# An antibody interface with a Caudoviricetes virion structural protein

The starting design was an antibody Fv, a pair of heavy and light variable domains, modelled against a virion structural protein from an unclassified Caudoviricetes phage. The target sequence may represent only one domain of that protein.

Target: MSWILATIVSTGAIGELPVVKEEEVSVSSIEVCRAIIDQHSSLYTRNNWNISYHRGDNSELHVINTNRTTKIIFVCKEKK

Starting design: VH: QVQLQESGPGLVAPSQSLSITCTVSGFSLFFYFINWVRQPPGKGLEWLGMILLKIFIRYNSALKSRLSISKDNSKSQVFLKMNSLHTDDTARYYCARDENNSFGYWGQGTTLTVSS VL: DIVLTQSPASLSASVGETVTITCRASGNIDNELAWYQQKQGKSPQLLVYSASNLADGVPSRFSGSGSGTQYSLKINSLQPEDFGSYYCQHSFSFPYTFGGGTKLEIK

Structure prediction before any mutation:
Amino acid sequence: MSWILATIVSTGAIGELPVVKEEEVSVSSIEVCRAIIDQHSSLYTRNNWNISYHRGDNSELHVINTNRTTKIIFVCKEKK
Amino acid sequence: QVQLQESGPGLVAPSQSLSITCTVSGFSLFFYFINWVRQPPGKGLEWLGMILLKIFIRYNSALKSRLSISKDNSKSQVFLKMNSLHTDDTARYYCARDENNSFGYWGQGTTLTVSS
Amino acid sequence: DIVLTQSPASLSASVGETVTITCRASGNIDNELAWYQQKQGKSPQLLVYSASNLADGVPSRFSGSGSGTQYSLKINSLQPEDFGSYYCQHSFSFPYTFGGGTKLEIK
Repeated sequence: MSWILATIVSTGAIGELPVVKEEEVSVSSIEVCRAIIDQHSSLYTRNNWNISYHRGDNSELHVINTNRTTKIIFVCKEKK
Repeated sequence: QVQLQESGPGLVAPSQSLSITCTVSGFSLFFYFINWVRQPPGKGLEWLGMILLKIFIRYNSALKSRLSISKDNSKSQVFLKMNSLHTDDTARYYCARDENNSFGYWGQGTTLTVSS
Repeated sequence: DIVLTQSPASLSASVGETVTITCRASGNIDNELAWYQQKQGKSPQLLVYSASNLADGVPSRFSGSGSGTQYSLKINSLQPEDFGSYYCQHSFSFPYTFGGGTKLEIK
């Protein structure tokens, strides 16, 4: 079983077509992936970004900056 | 212990390119914003840009066409590249880590002189 | 881009005096403002974050205040080690910007 941390960055003014970039990083387990997400959650909270776990799932973090021009999604996926 | 250290070429001719490396220790680059700031001799501080993710980088608006920021998490290094150097680019260049939405840890800086 | 206008550009004061440095933003920055001290030949050091929070290890004679577009750094009972330059910086939106700086000289 292998796992990935997928990161999706969407930038642009509200109501306009966003610029979207994506990245995947291999991780050794779901527990490692969730730990990485939790550290990012702490970083964004300390920097006054709005965070939420999608439907309470600690494997999917949604982050929006205070002026709502940037959204970042971190999600753990099982893949091979 | 959190540390950042800049290294660069020191002296570069006009129209050439600059590459400065920020080497960090005591924390993982994967989880922190790294900012670049420069200061011309006797002048104020100028924010150049930041990187958090390979896909999340922001630049000073006036310098965006000449700047490139990248990193290598496995080497604990962040890179600042600047093209088409002018004598006005002569400055001390710093890297800094964010702390509470501010720059809590700074390197000692490295001086770049652009001179013919 | 948000422009930070710092005043005064320079000042001289005696040990024991109280000084205030101001930073005016060209638009609302919602308390996302930091203050830095820089001694000659050294890297900047964070004094205040989020407009009014003192960074760890900063003496209580320093205080930050303000809201919206108007911010201040106050230094009570100046000490000889307070000599240097002071900068404000916002982190409300990209790009981040610094104020022009204030040079404080101690008589």

Residues are numbered sequentially along each chain, not by an antibody numbering scheme. Binder residues are labelled heavy or light, and unlabelled residues belong to the target. All structures, and all judgements of whether a mutation helped, harmed or spared binding, came from computation rather than measurement.

The heavy chain made most of the initial interface. In CDR-H1, heavy Phe30, Phe31 and Phe33 lay along a target helix bearing Ile36, Gln39, His40 and Tyr44. CDR-H2 reached from that helix to the strands carrying Thr7, Val9 and Ile72. Polar contacts joined heavy Asn101 to target Asn47, and light Glu32 to target Asn48. Each variant was made from, and compared with, the best design so far, called the parent.

## CDR-H2 and the target strands

The first variant combined heavy Ile55→Thr with heavy Asp98→Tyr. The isoleucine had rested against target Thr7, Val9, Lys21, Glu22 and Glu23, whereas the aspartate only grazed Asn47. The pair was predicted to weaken binding, and the complex could not be modelled reliably. Threonine may have offered the strands too little nonpolar surface, although the bulky tyrosine could also have been responsible.

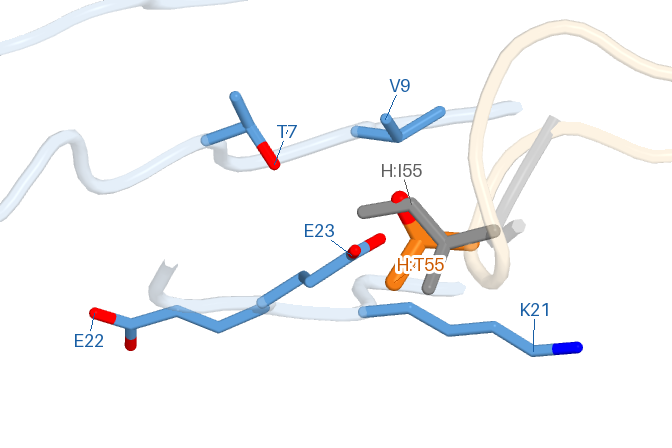
Heavy Ile55→Thr beside target Thr7, Val9 and Lys21 to Glu23, with the old side chain gray, the new one orange and target residues blue. In every panel, a dashed line is a polar contact in that particular model; the discussion ignores those that don't recur across predictions.

Heavy Phe30→Tyr, heavy Phe56→Leu and light Phe92→Tyr were introduced together. The old rings had met, respectively, target Ile36; the patch of Val9, Trp49, Thr70 and Ile72; and, faintly, Thr66 and Asn67. Binding was predicted to strengthen greatly, and this variant became the parent. Heavy Leu56 kept Val9, Thr70 and Ile72, while heavy Leu52 exchanged Tyr44 for Trp49. Light Tyr92 hydrogen-bonded to Asn67, but heavy Tyr30 made only glancing contacts. Target Arg68 gained hydrogen bonds with heavy Asn101 and the backbone of light Ser91. The smaller leucine may have let the loops settle more closely, though no mutation was isolated.

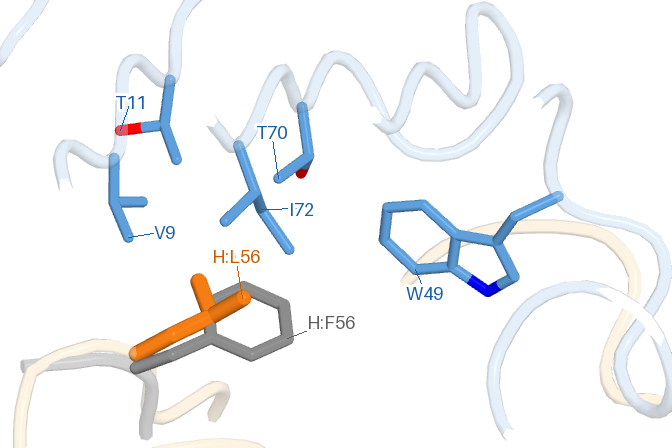
Heavy Phe56→Leu among target Val9, Thr11, Trp49, Thr70 and Ile72.

Heavy Ile55→Ser again altered the residue spanning the target strands, and was paired with light Tyr92→Phe at the hydrogen bond to Asn67. A large weakening was predicted, with no dependable placement of the antibody. Since both small hydroxyl replacements of heavy Ile55 had accompanied an uncertain complex, the loss of its hydrophobic bulk was the likeliest common cause.

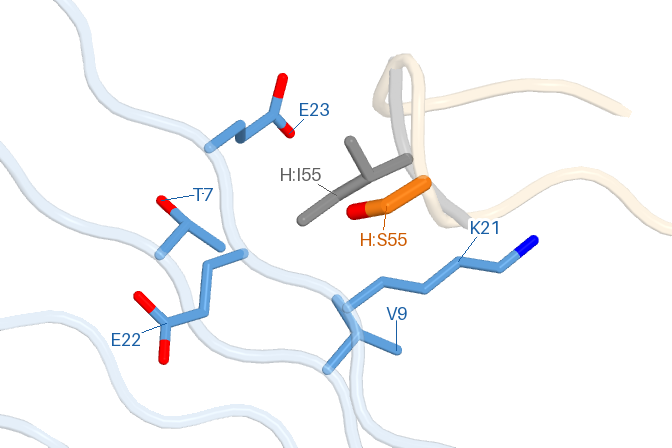
Heavy Ile55→Ser beside target Thr7, Val9 and Lys21 to Glu23.

## The target helices and Arg68

The next variant carried heavy Tyr32→Thr and heavy Asn100→Tyr. The original tyrosine had brushed target Leu43 and Arg46, and the asparagine had formed a backbone hydrogen bond to Asn47. These mutations were predicted to strengthen binding, and both were retained. Heavy Tyr100 preserved the backbone bond and lay against Arg46, heavy Thr32 still skimmed Leu43, and heavy Tyr30 settled against His40. Aromatic rings suit the flat, charged end of arginine, so the new contact may have contributed, as may the reduced bulk at heavy position 32.

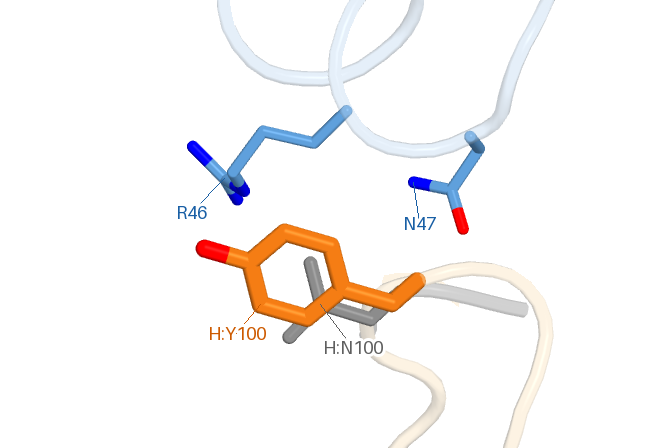
Heavy Asn100→Tyr near target Arg46 and Asn47.

Heavy Phe31→Ala shortened a side chain that covered target Ile36, Gln39 and His40, while light Phe94→Arg replaced a ring lying against Arg68. Together they were predicted to weaken binding severely, and no trustworthy complex emerged. Alanine would leave much of the helix face uncovered, and an arginine beside target Arg68 could be repelled; either might have sufficed.

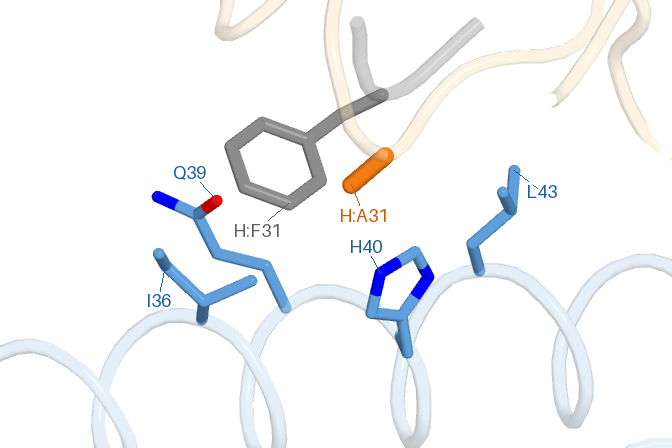
Heavy Phe31→Ala facing target Ile36, Gln39, His40 and Leu43.

In heavy Phe103→Met with light Tyr96→Leu, the phenylalanine had made no persistent target contact, while the tyrosine both touched and hydrogen-bonded to Arg68. The prediction was for stronger binding, and the variant became the new parent. Heavy Met103 remained out of steady contact, and light Leu96 scarcely reached Arg68. Light Glu32 traded a salt bridge with Arg68 for a hydrogen bond to Asn48, and heavy Tyr100 and Asn101 each lost a hydrogen bond to Asn47. These contacts did not explain the gain, which may have arisen from packing between the two antibody chains.

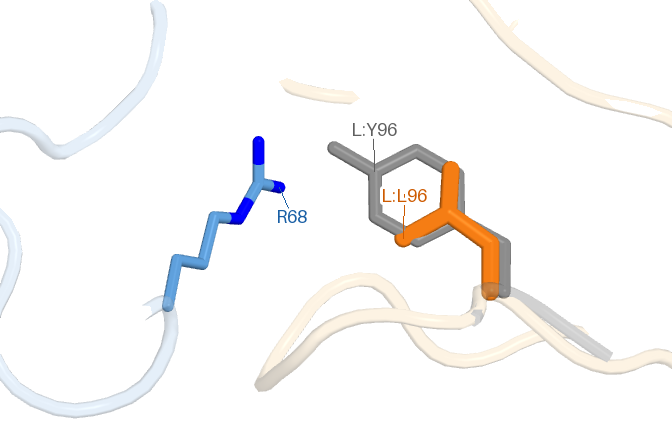
Light Tyr96→Leu beside target Arg68.

Heavy Tyr30→Ala removed the ring against target His40, and light Leu96→Tyr restored the original residue at a position now only skimming Arg68. This combination was predicted to weaken binding considerably. The alanine hardly reached His40, and the tyrosine did not recover steady target contact. Target Arg68 lost its hydrogen bonds with heavy Asn101 and light Ser91, as did Thr11 with heavy Arg58. Reduced cover of the helix and disturbance around Arg68 may both have mattered.

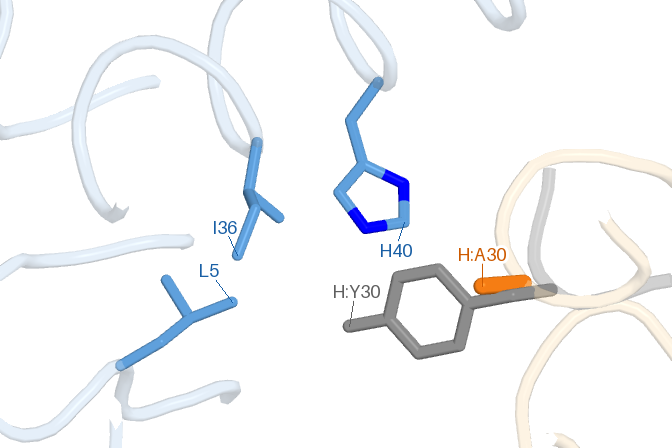
Heavy Tyr30→Ala near target Leu5, Ile36 and His40.

## Around Tyr44, Arg46 and Trp49

Heavy Leu52→His changed the residue adjoining target Trp49, and light Tyr92→Phe removed the hydroxyl available to Asn67. Much weaker binding was predicted. The histidine met Tyr44 and hydrogen-bonded to it, heavy Phe33 contacted Trp49, and light Phe92 stayed against Asn67 without a hydrogen bond. However, heavy Leu56 left Ile72 and heavy Arg58 left Thr11. A polar ring in this largely nonpolar region probably unsettled CDR-H2, at a cost its new bond did not repay.

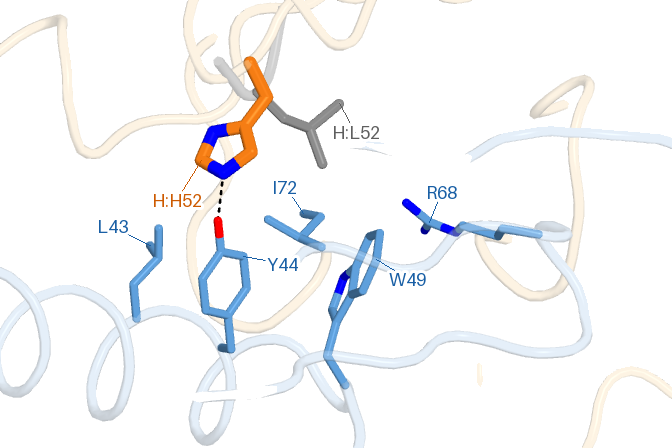
Heavy Leu52→His among target Leu43, Tyr44, Trp49, Arg68 and Ile72.

Both heavy Tyr30→Glu and heavy Phe33→Tyr affected the helical site, where the first residue had touched target His40 and the second Leu43, Tyr44 and Asn47. They were predicted to weaken binding sharply. The antibody shifted, placing heavy Glu30 against Pro18 and heavy Tyr33 against His54 and Glu60, with a hydrogen bond to the latter. The added charge, the added hydroxyl or both apparently fitted the original site poorly.

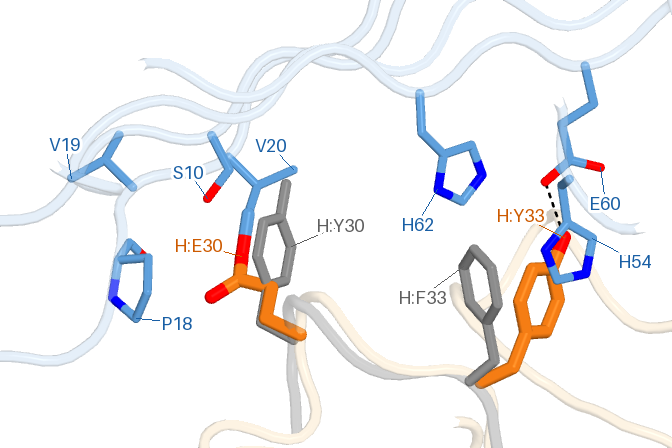
Heavy Phe33→Tyr and Tyr30→Glu near target Pro18, His54 and Glu60, with the old binder laid onto the new pose.

Another variant combined heavy Tyr100→Trp, light Glu32→Tyr and light Ser93→Arg. The parent residues had, in that order, rested on target Arg46, hydrogen-bonded to Asn48, and brushed Asn67 and Arg68. Predicted binding was essentially unchanged, so the parent was kept. The tryptophan held Arg46 and made a backbone hydrogen bond to Asn47, while the tyrosine lay against Asn48 and the arginine against Asn67. Heavy Asn101 exchanged its bond to Arg68 for one to the Asn47 backbone. This polar region seemed to accept alternative contacts of similar value.

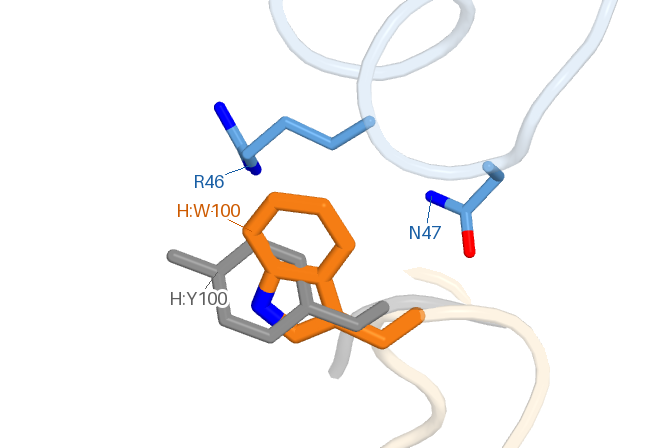
Heavy Tyr100→Trp near target Arg46 and Asn47.

## The CDR-H2 tip and neighbouring loops

Heavy Leu53→Pro and heavy Ile55→Pro replaced the residue against target Ile72 and Phe74 and the one spanning Thr7, Val9 and Lys21 to Glu23. The prolines were predicted to weaken binding greatly. Heavy Pro53 met His40 and Leu43 instead, and heavy Pro55 kept only Thr7 and Val9. Heavy Arg58 moved from Thr11 to Thr70, and heavy Tyr100 left Arg46. Proline's short reach and constrained backbone probably reshaped the loop.

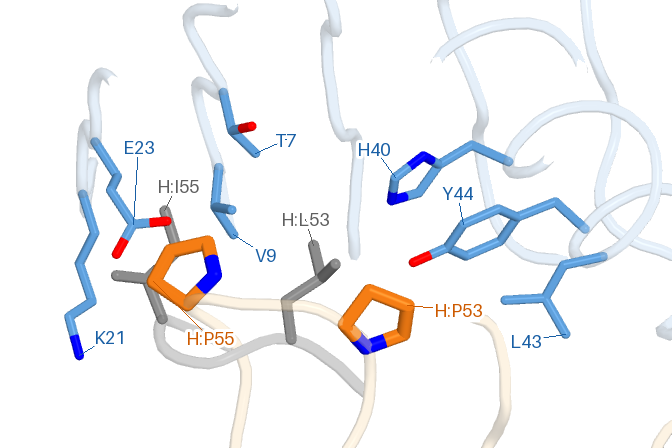
Heavy Ile55→Pro and Leu53→Pro near target Thr7, Val9, Lys21, Glu23, His40 and Leu43.

Heavy Leu53→Ile, at the contact with target Ile72 and Phe74, was accompanied by light Ser93→Lys at the fringe of Asn67 and Arg68. No appreciable change in binding was predicted, and neither mutation was adopted. The isoleucine made light contacts with Thr7, Val9, His40, Tyr44 and Ile72, and the lysine lay along Asn67. Nonpolar bulk at heavy position 53 may therefore have mattered more than exact shape.

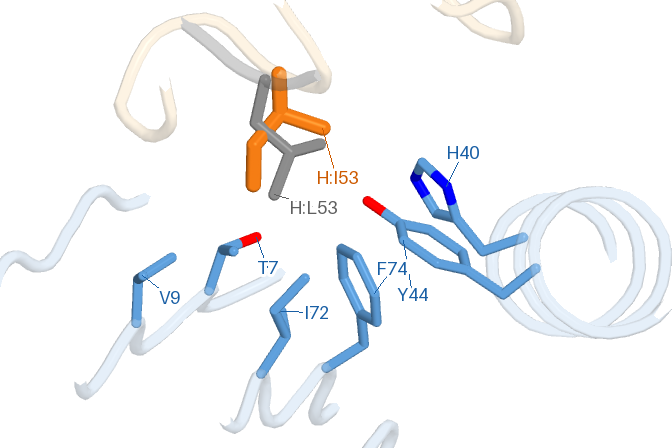
Heavy Leu53→Ile among target Thr7, Val9, His40, Tyr44, Ile72 and Phe74.

With heavy Phe31→Ile and heavy Tyr100→Val, branched side chains replaced the rings on target Ile36, Gln39 and His40 and on Arg46. Binding was predicted to stay about level, leaving the parent in place. Heavy Ile31 covered Gln39, His40 and Leu43, and heavy Tyr30 moved from His40 to Ile36, so the helix remained occupied. Heavy Val100 only brushed Arg46 and Asn47, suggesting that the aromatic contact there was not essential.

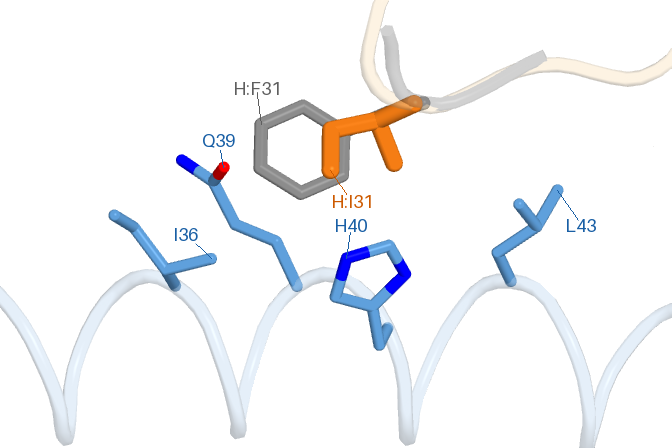
Heavy Phe31→Ile facing target Ile36, Gln39, His40 and Leu43.

Heavy Leu53→Thr and heavy Tyr100→Leu then altered the contacts with target Ile72 and Phe74 and with Arg46. A substantial weakening was predicted. The antibody adopted a different pose, in which the threonine touched Ile8 and hydrogen-bonded to Glu22, while heavy Leu100 had no lasting partner. Because valine had been tolerated at heavy position 100, the polar threonine was the more probable cause.

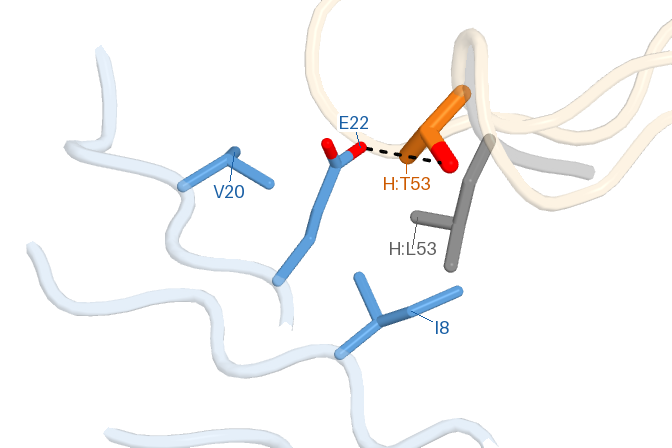
Heavy Leu53→Thr near target Ile8, Val20 and Glu22, with the old binder laid onto the new pose.

## Polar and nonpolar contacts across the site

Heavy Arg58→Glu, heavy Tyr100→Asp and light Phe94→Tyr were tested together. The arginine had touched and hydrogen-bonded to target Thr11, and the two rings had lain against Arg46 and Arg68, respectively. The set was predicted to weaken binding markedly. Although light Tyr94 gained a hydrogen bond to Arg68, heavy Glu58 scarcely reached Thr11, and heavy Asp100 formed no salt bridge with Arg46. Heavy Leu52 lost Trp49, heavy Leu56 lost Thr70 and heavy Phe33 lost Tyr44. The shorter, oppositely charged residue at heavy position 58 may have loosened CDR-H2.

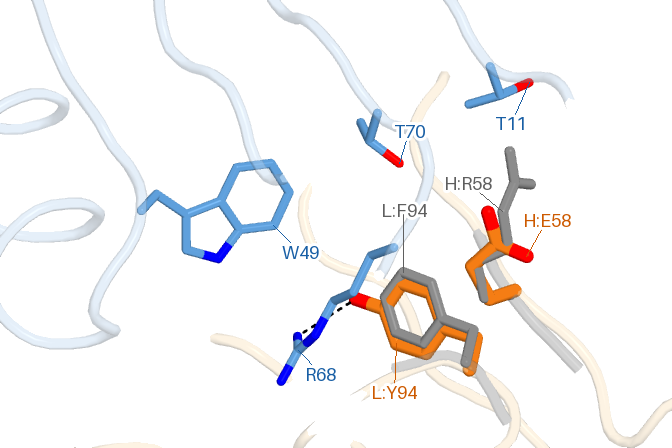
Light Phe94→Tyr and heavy Arg58→Glu near target Thr11, Trp49, Arg68 and Thr70.

A further variant joined heavy Phe31→Ser, Leu56→Asp and Asp98→Glu. The phenylalanine had covered target Ile36, Gln39 and His40, the leucine had met Val9, Thr70 and Ile72, and the aspartate had grazed Asn47. Weaker binding was predicted. Heavy Ser31 kept only Gln39 and heavy Asp56 only Val9, while heavy Glu98 remained marginal and heavy Arg58 switched from Thr11 to Thr70. The loss of nonpolar contact on both helix and strands was the most plausible explanation.

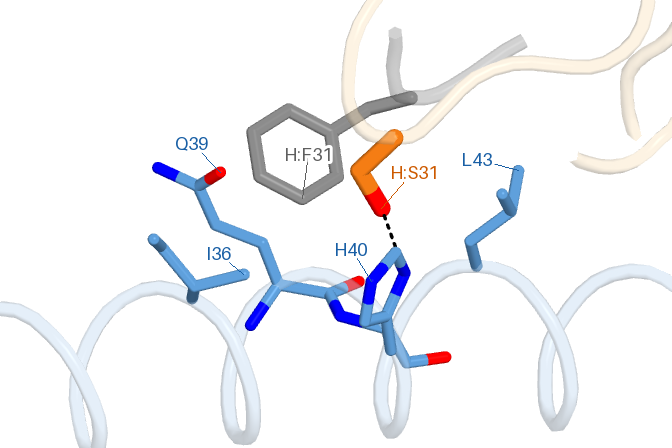
Heavy Phe31→Ser facing target Ile36, Gln39, His40 and Leu43.

Heavy Thr32→Val changed a residue just within reach of target Leu43, and heavy Leu53→Asn changed the partner of Ile72 and Phe74. Binding was predicted to weaken drastically, and the antibody's position became uncertain. Valine is close to threonine in shape, so suspicion fell mainly on the asparagine, whose amide would be poorly satisfied among hydrophobic neighbours.

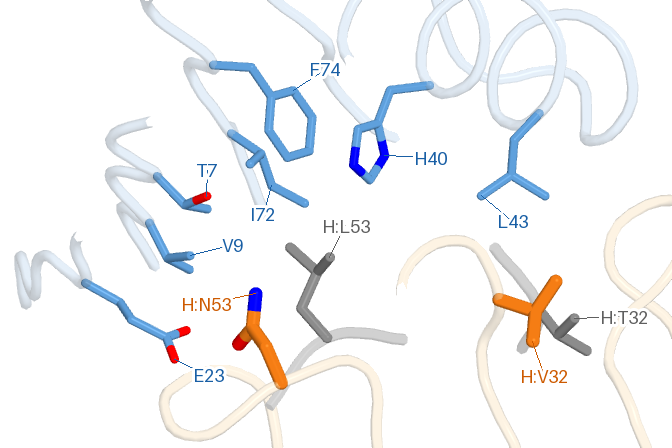
Heavy Leu53→Asn and Thr32→Val near target Val9, His40, Leu43, Ile72 and Phe74.

Heavy Tyr30→Phe and light Tyr92→Phe removed hydroxyls from the rings at target His40 and Asn67, while heavy Lys54→Arg replaced a residue in faint contact with Glu23. The variant was predicted to preserve binding, and did not replace the parent. Heavy Phe30 brushed Ile36 and His40, light Phe92 stayed against Asn67 without the hydrogen bond, and heavy Arg54 formed a salt bridge with Glu23. Unless that bridge masked a loss, the hydroxyls contributed little, which would point to heavy Leu56 as the main source of the second variant's gain.

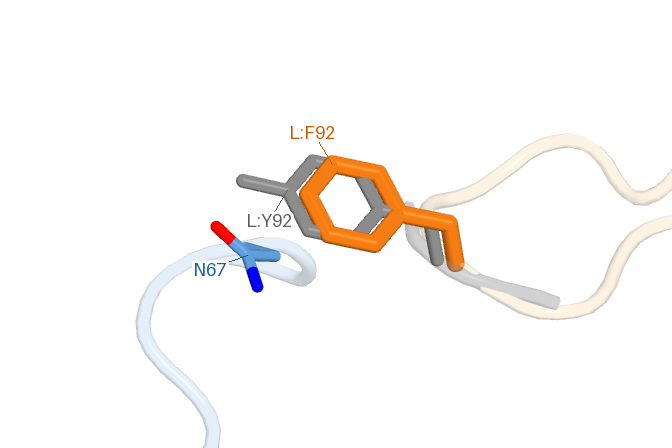
Light Tyr92→Phe beside target Asn67.

## The resulting interface

The best design was the sixth variant, which had a confidently modelled interface and was predicted to bind far more strongly than the starting design. It carried heavy Phe30→Tyr, Tyr32→Thr, Phe56→Leu, Asn100→Tyr and Phe103→Met, with light Phe92→Tyr and Tyr96→Leu.

Final design: VH: QVQLQESGPGLVAPSQSLSITCTVSGFSLYFTFINWVRQPPGKGLEWLGMILLKILIRYNSALKSRLSISKDNSKSQVFLKMNSLHTDDTARYYCARDEYNSMGYWGQGTTLTVSS VL: DIVLTQSPASLSASVGETVTITCRASGNIDNELAWYQQKQGKSPQLLVYSASNLADGVPSRFSGSGSGTQYSLKINSLQPEDFGSYYCQHSYSFPLTFGGGTKLEIK

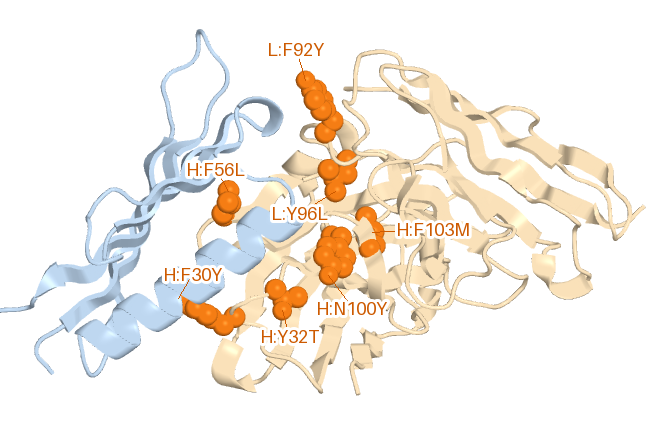
The whole final complex, with the target pale blue, the binder pale orange and side chains that differ from the start as orange spheres.

Although mutations were always tested in combination, the predictions favoured a hydrophobic CDR-H2 against the target strands and Trp49. This meant leucine at heavy 52 and 56, leucine or isoleucine at heavy 53, and isoleucine at heavy 55, with heavy Arg58 reaching Thr11. On the helix from Ile36 to Tyr44, they favoured an aromatic residue at heavy 30, phenylalanine or isoleucine at heavy 31, and phenylalanine at heavy 33.

Around target Arg68 and Asn67, the preferred arrangement comprised hydrogen bonds from heavy Asn101 and the light Ser91 backbone, rings at light 92 and 94, and light Leu96 paired with heavy Met103. Heavy 100, light 32 and light 93 accepted some variety. The predictions argued against small polar residues or proline at heavy 53 and 55, truncation at heavy 30 or 31, and acidic residues at heavy 30, 56 or 58. They also gave no support to trading the hydrophobic fit for an additional hydrogen bond.